Designing a minibinder against a clostridial RWD domain-containing protein

The surface that the binder covers on this target, an RWD domain-containing protein from Clostridia, is mostly one face of a long helix. A hydrophobic stripe runs along it, bordered by charged and polar side chains, with strands and a proline-containing loop to one side.

Target sequence: MTFSVDLIKEKSVDPFFQLNVSVYGQNIKVTNAKVEVLRRPPKVSFTYPDELKNVLLPTEQKKLELEILNKIVEHIIETSDKDHTNATAF

The starting design, a helical minibinder of 85 residues: QSSYEVLIDELADFAGGGREEIVEYLREKARGEDPRARARALYVLIKLEKDRREARRYLEELLRAAREVSPRLYRFIRRLRRRIF

Every structure here is predicted, and every verdict on binding is computed from the modelled interface rather than measured.

At the start, the binder's first helix lies along target Leu66, Leu69, Val73, Ile76 and Ile77. Its second and third helices meet the polar border, and its fifth reaches the target's C-terminal tail. Mutations are always in the binder, and each variant is compared with the parent sequence, meaning the best design so far.

1. Binder Tyr4, in the first helix, rests against target Ile77 and Phe90. What does Tyr4→Val do? Prediction: The variant underperforms in silico and is set aside. It has no reliable modelled placement on the target, so its contacts cannot be read, but valine may be too short to span the surface that the ring covers.

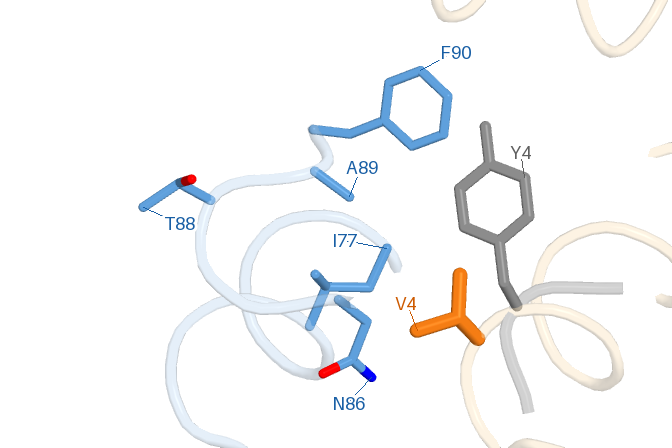
Tyr4→Val near target Ile77 and Phe90, with the old side chain in gray, the new one in orange and target residues in blue. In every panel, a dashed line is a polar contact in that particular model; the text counts only contacts that most of the models share.

2. Farther along that helix, binder Ala15 sits against target Leu66. How does Ala15→Phe fare? Prediction: It gives a poorer predicted binder, and alanine stays. The modelled complex becomes uncertain. A plausible reading is that a space suited to a methyl group cannot take a benzyl group, however hydrophobic its neighbour.

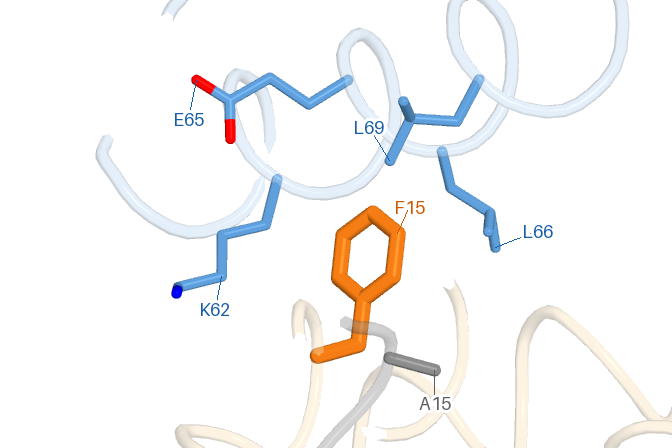
Ala15→Phe with target Lys62, Glu65, Leu66 and Leu69.

3. Binder Glu21, in the second helix, touches target Thr59 and hydrogen-bonds to it. What follows from reversing its charge with Glu21→Arg? Prediction: The mutation is predicted to be harmful and is dropped. No dependable binding arrangement emerges. Target Lys62 and Lys63 are nearby, so arginine probably brings positive charge to an already positive patch.

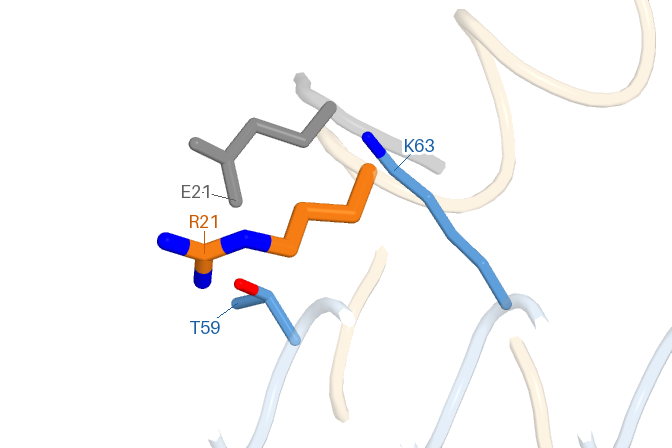
Glu21→Arg, overlaid on the parent's pose, beside target Thr59 and Lys63.

4. Binder Glu10, in the first helix, forms a salt bridge with target Arg39 and leans on Pro41. What is the effect of Glu10→Tyr? Prediction: This variant underperforms the parent sequence in silico, so glutamate remains. Its position on the target is unresolved. Tyrosine can stack against proline, but it cannot supply the negative charge that likely matters beside target Arg39.

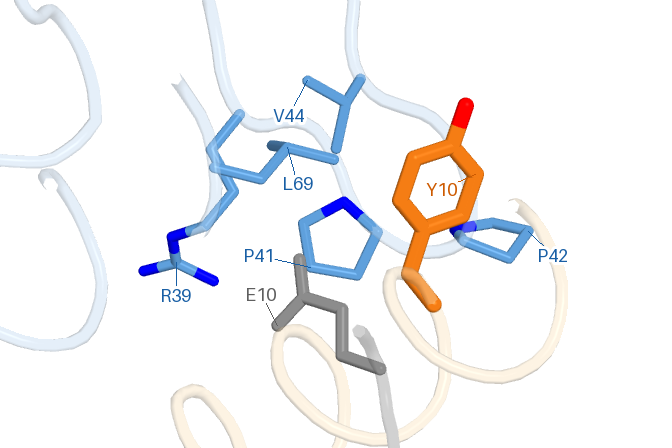
Glu10→Tyr among target Arg39, Pro41, Pro42 and Val44.

5. Binder Tyr25, in the second helix, lies across target Lys63 and Glu67 and hydrogen-bonds to the latter, while binder Phe76, in the fifth, meets target Phe90. What happens with Tyr25→Arg and Phe76→Tyr together? Prediction: The pair is predicted to be harmful, and neither is kept. The model offers no trustworthy complex. Losing the ring at position 25 or adding a hydroxyl at a hydrophobic contact could each be responsible.

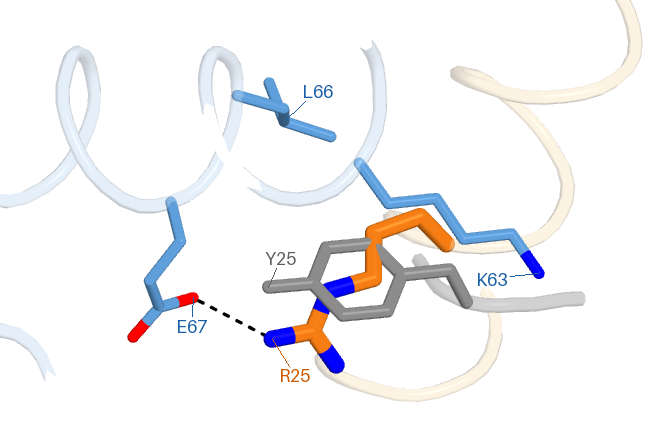
Tyr25→Arg beside target Lys63, Leu66 and Glu67.

6. Binder Arg40, in the third helix, hydrogen-bonds to target Asn70 and pairs with Glu74; binder Arg72, in the fifth, touches target Ala87 and Phe90. How do Arg40→Lys and Arg72→Lys compare with the parent sequence? Prediction: They make a poorer predicted binder with no well-defined docking, and both arginines stay. Charge is conserved, so the reach or hydrogen bonding of arginine may matter at one or both sites.

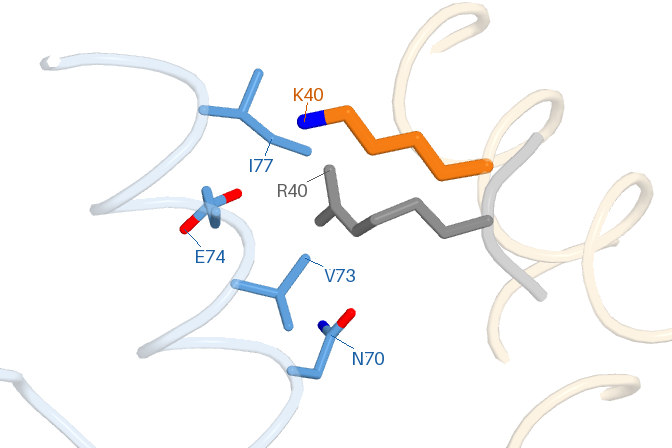
Arg40→Lys, overlaid on the parent's pose, with target Asn70, Val73 and Glu74.

7. Binder Ala15 touches target Leu66, and binder Ile22, in the second helix, touches target Lys62 and Leu66. What comes of Ala15→Gly with Ile22→Ala? Prediction: The variant underperforms in silico and is discarded. It cannot be placed with confidence. Both mutations remove nonpolar surface around target Leu66, and glycine may also loosen the helix, but their effects cannot be separated.

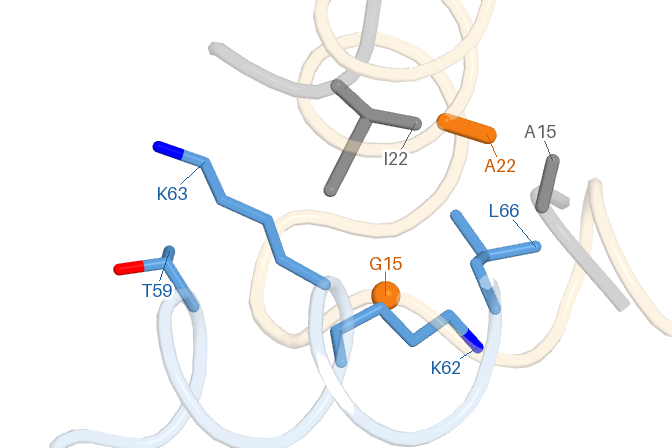
Ala15→Gly and Ile22→Ala, overlaid on the parent's pose, near target Lys62 and Leu66.

8. Return to binder Arg40 and its partners, target Asn70 and Glu74. What does Arg40→His do alone? Prediction: It is predicted to be harmful, and the starting design remains the parent sequence. The binding geometry is uncertain. Histidine is shorter and mostly neutral, and like lysine it lacks the guanidinium group that may suit this polar border.

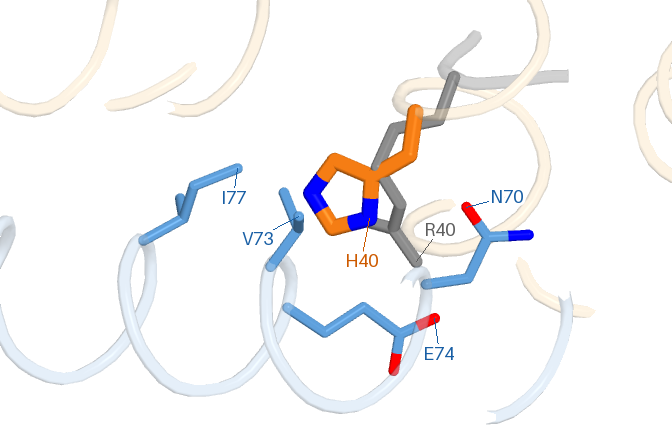
Arg40→His facing target Asn70, Val73, Glu74 and Ile77.

9. Binder Ile8, in the first helix, only grazes target Val73. What should we expect from Ile8→Phe? Prediction: The variant is a far better predicted binder and becomes the parent sequence. The ring itself only brushes target Ile77 and Phe90. Elsewhere, binder Tyr25 gains contact with target Leu66 as binder Ala15 loses it, and binder Glu21 loses its hydrogen bond to target Thr59. The larger side chain may help seat the helix, though these contacts do not explain so large a gain.

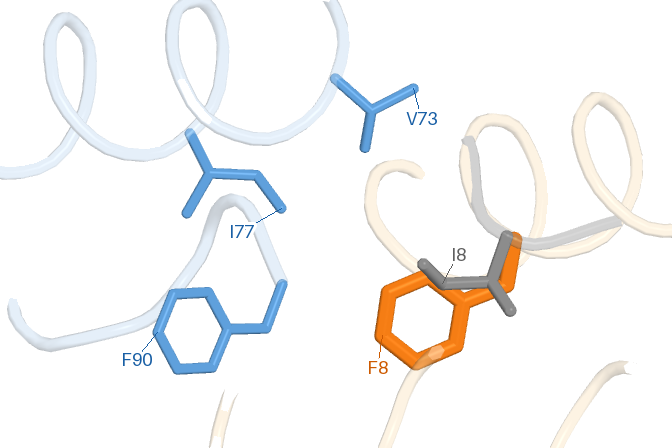
Ile8→Phe with target Val73, Ile77 and Phe90.

10. Binder Ser3, at the beginning of the first helix, has no consistent contact with the target. Does Ser3→Leu change anything? Prediction: It outperforms the parent sequence in silico and is carried forward. Leucine lightly touches target Ile76 and Ser80. It may extend the cover over the hydrophobic stripe, and it also favors a helix more than serine does.

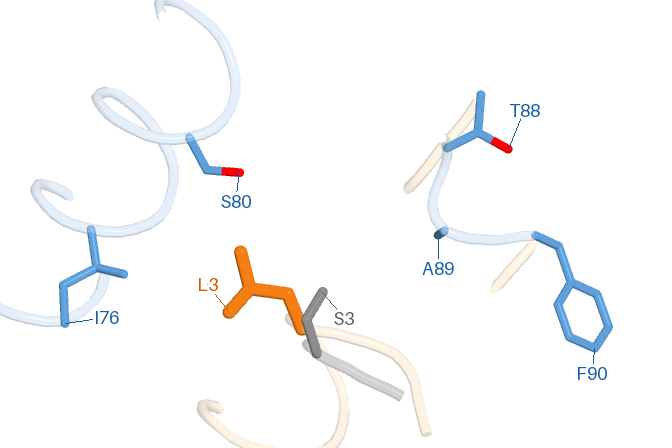
Ser3→Leu near target Ile76 and Ser80.

11. Binder Phe14, in the first helix, contacts target Phe46, Lys62, Glu65, Leu66 and Leu69, while binder Arg19, in a loop, skims target Thr59. Where do Phe14→Val and Arg19→Ser lead? Prediction: They yield a better predicted binder, and both enter the parent sequence. Val14 keeps a backbone hydrogen bond to target Lys62 and packs against the other partners; Ser19 makes no lasting contact. Binder Val6, Phe8 and Glu10 now settle against target Pro41, Ile77 and Val44, respectively, while binder Arg40 loses its salt bridge to target Glu74. A smaller residue 14 may let the helix sit closer, but removing a positive charge near the target's lysines could also contribute.

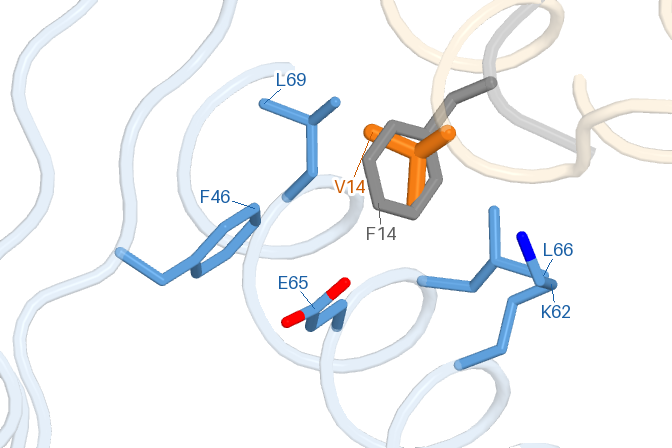
Phe14→Val among target Phe46, Lys62, Glu65, Leu66 and Leu69.

12. Binder Asp13 is just within reach of target Pro42, and its neighbour Val14 nestles against target Phe46, Glu65, Leu66 and Leu69. What about Asp13→Met with Val14→Tyr? Prediction: The combination underperforms in silico and is not kept. Met13 remains marginal, while Tyr14 adds a hydrogen bond to target Glu65. Despite some gains elsewhere, the packing just acquired by binder Val6, Phe8 and Glu10 disappears, suggesting that the ring may shift the helix.

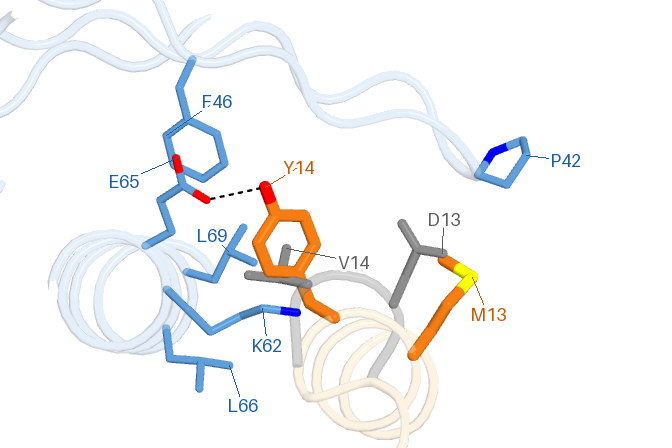
Asp13→Met and Val14→Tyr with target Pro42, Phe46, Glu65 and Leu69.

13. In the current parent sequence, binder Glu21 hydrogen-bonds to target Thr59 and forms a salt bridge with Lys63. What does shortening it by Glu21→Asp do? Prediction: The mutation is predicted to be harmless but brings no clear gain, so glutamate stays. Aspartate hardly reaches either partner, while binder Ile22 picks up contact with target Lys63. Taken with the arginine result, this suggests that negative charge matters more here than the exact bonds.

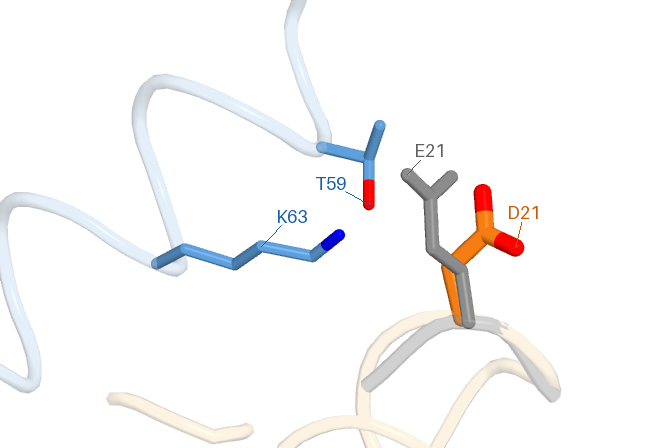
Glu21→Asp beside target Thr59 and Lys63.

14. Binder Leu3 now rests on target Ile76. How does its isomer fare, in Leu3→Ile? Prediction: The two perform about equally in silico, and leucine is retained. Isoleucine makes only glancing contact with target Ile76 and Ser80. This edge position seems to accept either hydrophobic shape.

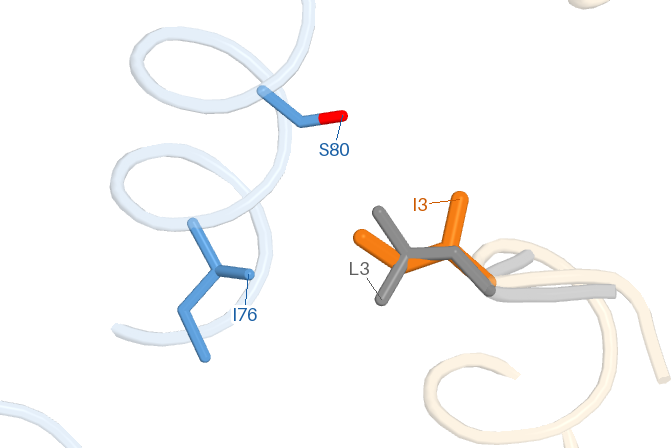
Leu3→Ile next to target Ile76 and Ser80.

15. Binder Tyr25 covers target Lys63, Leu66 and Glu67 and hydrogen-bonds to that glutamate, which also pairs with binder Lys29. What results from Tyr25→His and Lys29→Val? Prediction: The variant is a poorer predicted binder and is left behind. His25 touches only target Lys63, and Val29 has no stable partner. Leaving target Glu67 unattended is a likely cost, and the return of the salt bridge from binder Arg40 to target Glu74 does not make up the loss.

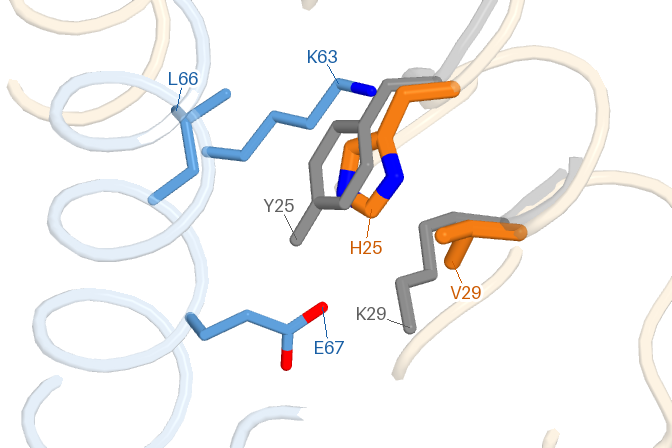
Tyr25→His and Lys29→Val opposite target Lys63, Leu66 and Glu67.

16. Binder Leu7, in the first helix, lies on target Val73, Ile76 and Ile77, and binder Phe8 shares Val73 and Ile77. How do Leu7→Lys and Phe8→Tyr perform? Prediction: They underperform by a wide margin in silico, and neither is adopted. Lys7 still touches target Val73 and Ile76 but brings its charge close to target Arg39. Both mutated residues lose target Ile77, and binder Leu11 loses target Val73. A charge on the hydrophobic stripe is a likely cause, although the new hydroxyl may share the blame.

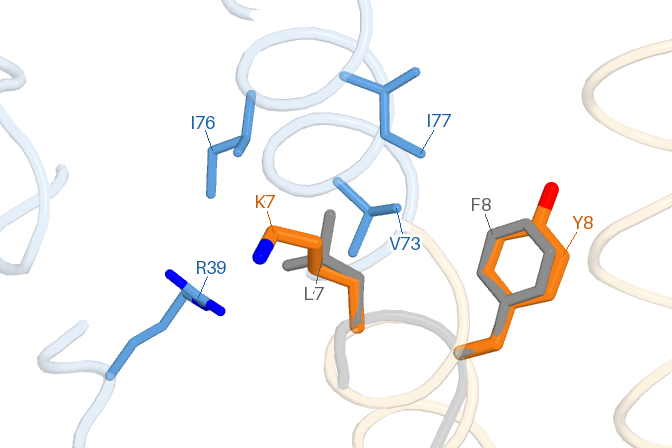
Leu7→Lys and Phe8→Tyr with target Arg39, Val73, Ile76 and Ile77.

17. Binder Glu10 pairs with target Arg39 and now touches both Pro41 and Val44. What does the amide of Glu10→Asn do here? Prediction: The mutation is predicted to be harmful, so the parent sequence stands. Asparagine hydrogen-bonds to target Arg39 and keeps Pro41, but the salt bridge and the Val44 contact go, and binder Val6, Phe8 and Val14 each lose some packing. As with tyrosine, the missing negative charge is a probable reason.

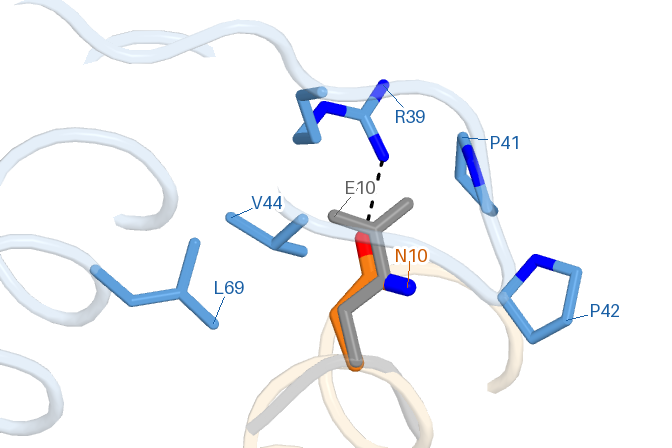
Glu10→Asn near target Arg39, Pro41 and Val44.

18. Binder Val6, in the first helix, sits against target Pro41. What follows from Val6→Trp? Prediction: It makes a poorer predicted binder, and valine stays. Tryptophan merely brushes target Arg39, and neither it nor binder Glu10 packs against target Pro41. The indole is probably too bulky to fit beside this loop.

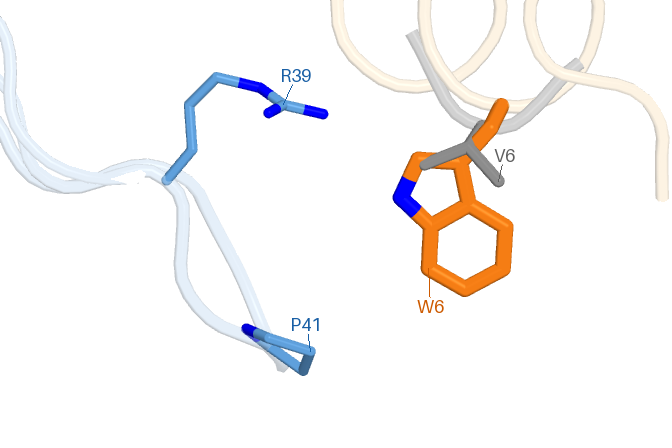
Val6→Trp beside target Arg39 and Pro41.

19. Binder Val14 contacts target Phe46, Glu65, Leu66 and Leu69. What does Val14→Tyr do with binder Asp13 left in place? Prediction: It underperforms in silico, and valine is kept. Tyrosine adds packing against target Lys62 and a hydrogen bond to Glu65, yet binder Val6 loses target Pro41, and binder Phe8 loses target Val73 and Ile77. Tyrosine thus carries a predicted cost on its own, apparently because its local gains disturb the fit farther along the helix.

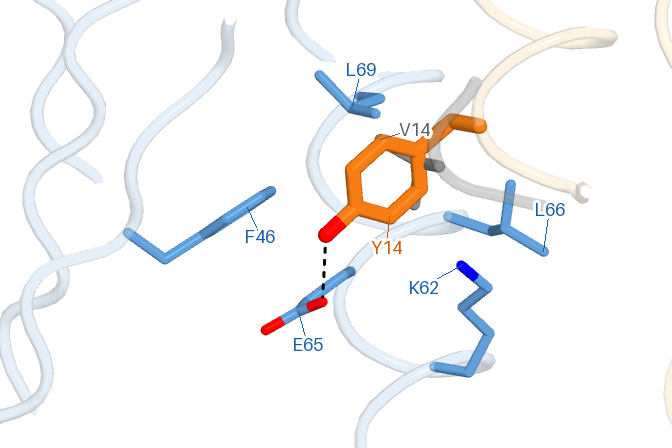
Val14→Tyr among target Phe46, Lys62, Glu65, Leu66 and Leu69.

The best design overall is variant 11, which carries Ser3→Leu, Ile8→Phe, Phe14→Val and Arg19→Ser. It is a far better predicted binder than the starting design, and its interface is modelled with confidence.

Final sequence: QSLYEVLFDELADVAGGGSEEIVEYLREKARGEDPRARARALYVLIKLEKDRREARRYLEELLRAAREVSPRLYRFIRRLRRRIF

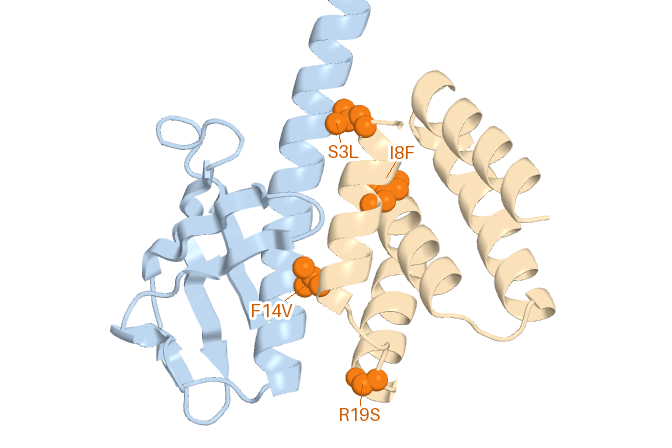
The whole final complex, with the target in pale blue, the binder in pale orange and the side chains that differ from the start as orange spheres.

What, then, does this target want from a binder? The predictions favor a hydrophobic face on the first helix, matched to the target's stripe. Binder Leu7, Phe8 and Leu11 together cover target Leu69, Val73, Ile76 and Ile77, with phenylalanine strongly preferred to isoleucine at position 8. Tyrosine is favored over valine at position 4, and either leucine or isoleucine serves at position 3. Compact side chains suit the rest of this face: binder Val6 by target Pro41, and binder Val14 and Ala15 by target Leu66. Valine's advantage over phenylalanine at position 14, however, appears only in company with Arg19→Ser.

Around that core, the predictions favor complementary polar groups: binder Glu10 against target Arg39, either acidic residue at position 21 near target Lys63, and binder Tyr25 with Lys29 at target Glu67. Arginine is preferred at binder position 40, beside target Asn70, although its salt bridge to target Glu74 appears dispensable.

They disfavor large rings at binder positions 6, 14 and 15, a neutral residue at 10, and positive charge at 21 or, probably, at 7. An added hydrogen bond is best judged by what happens to the packing along the whole first helix.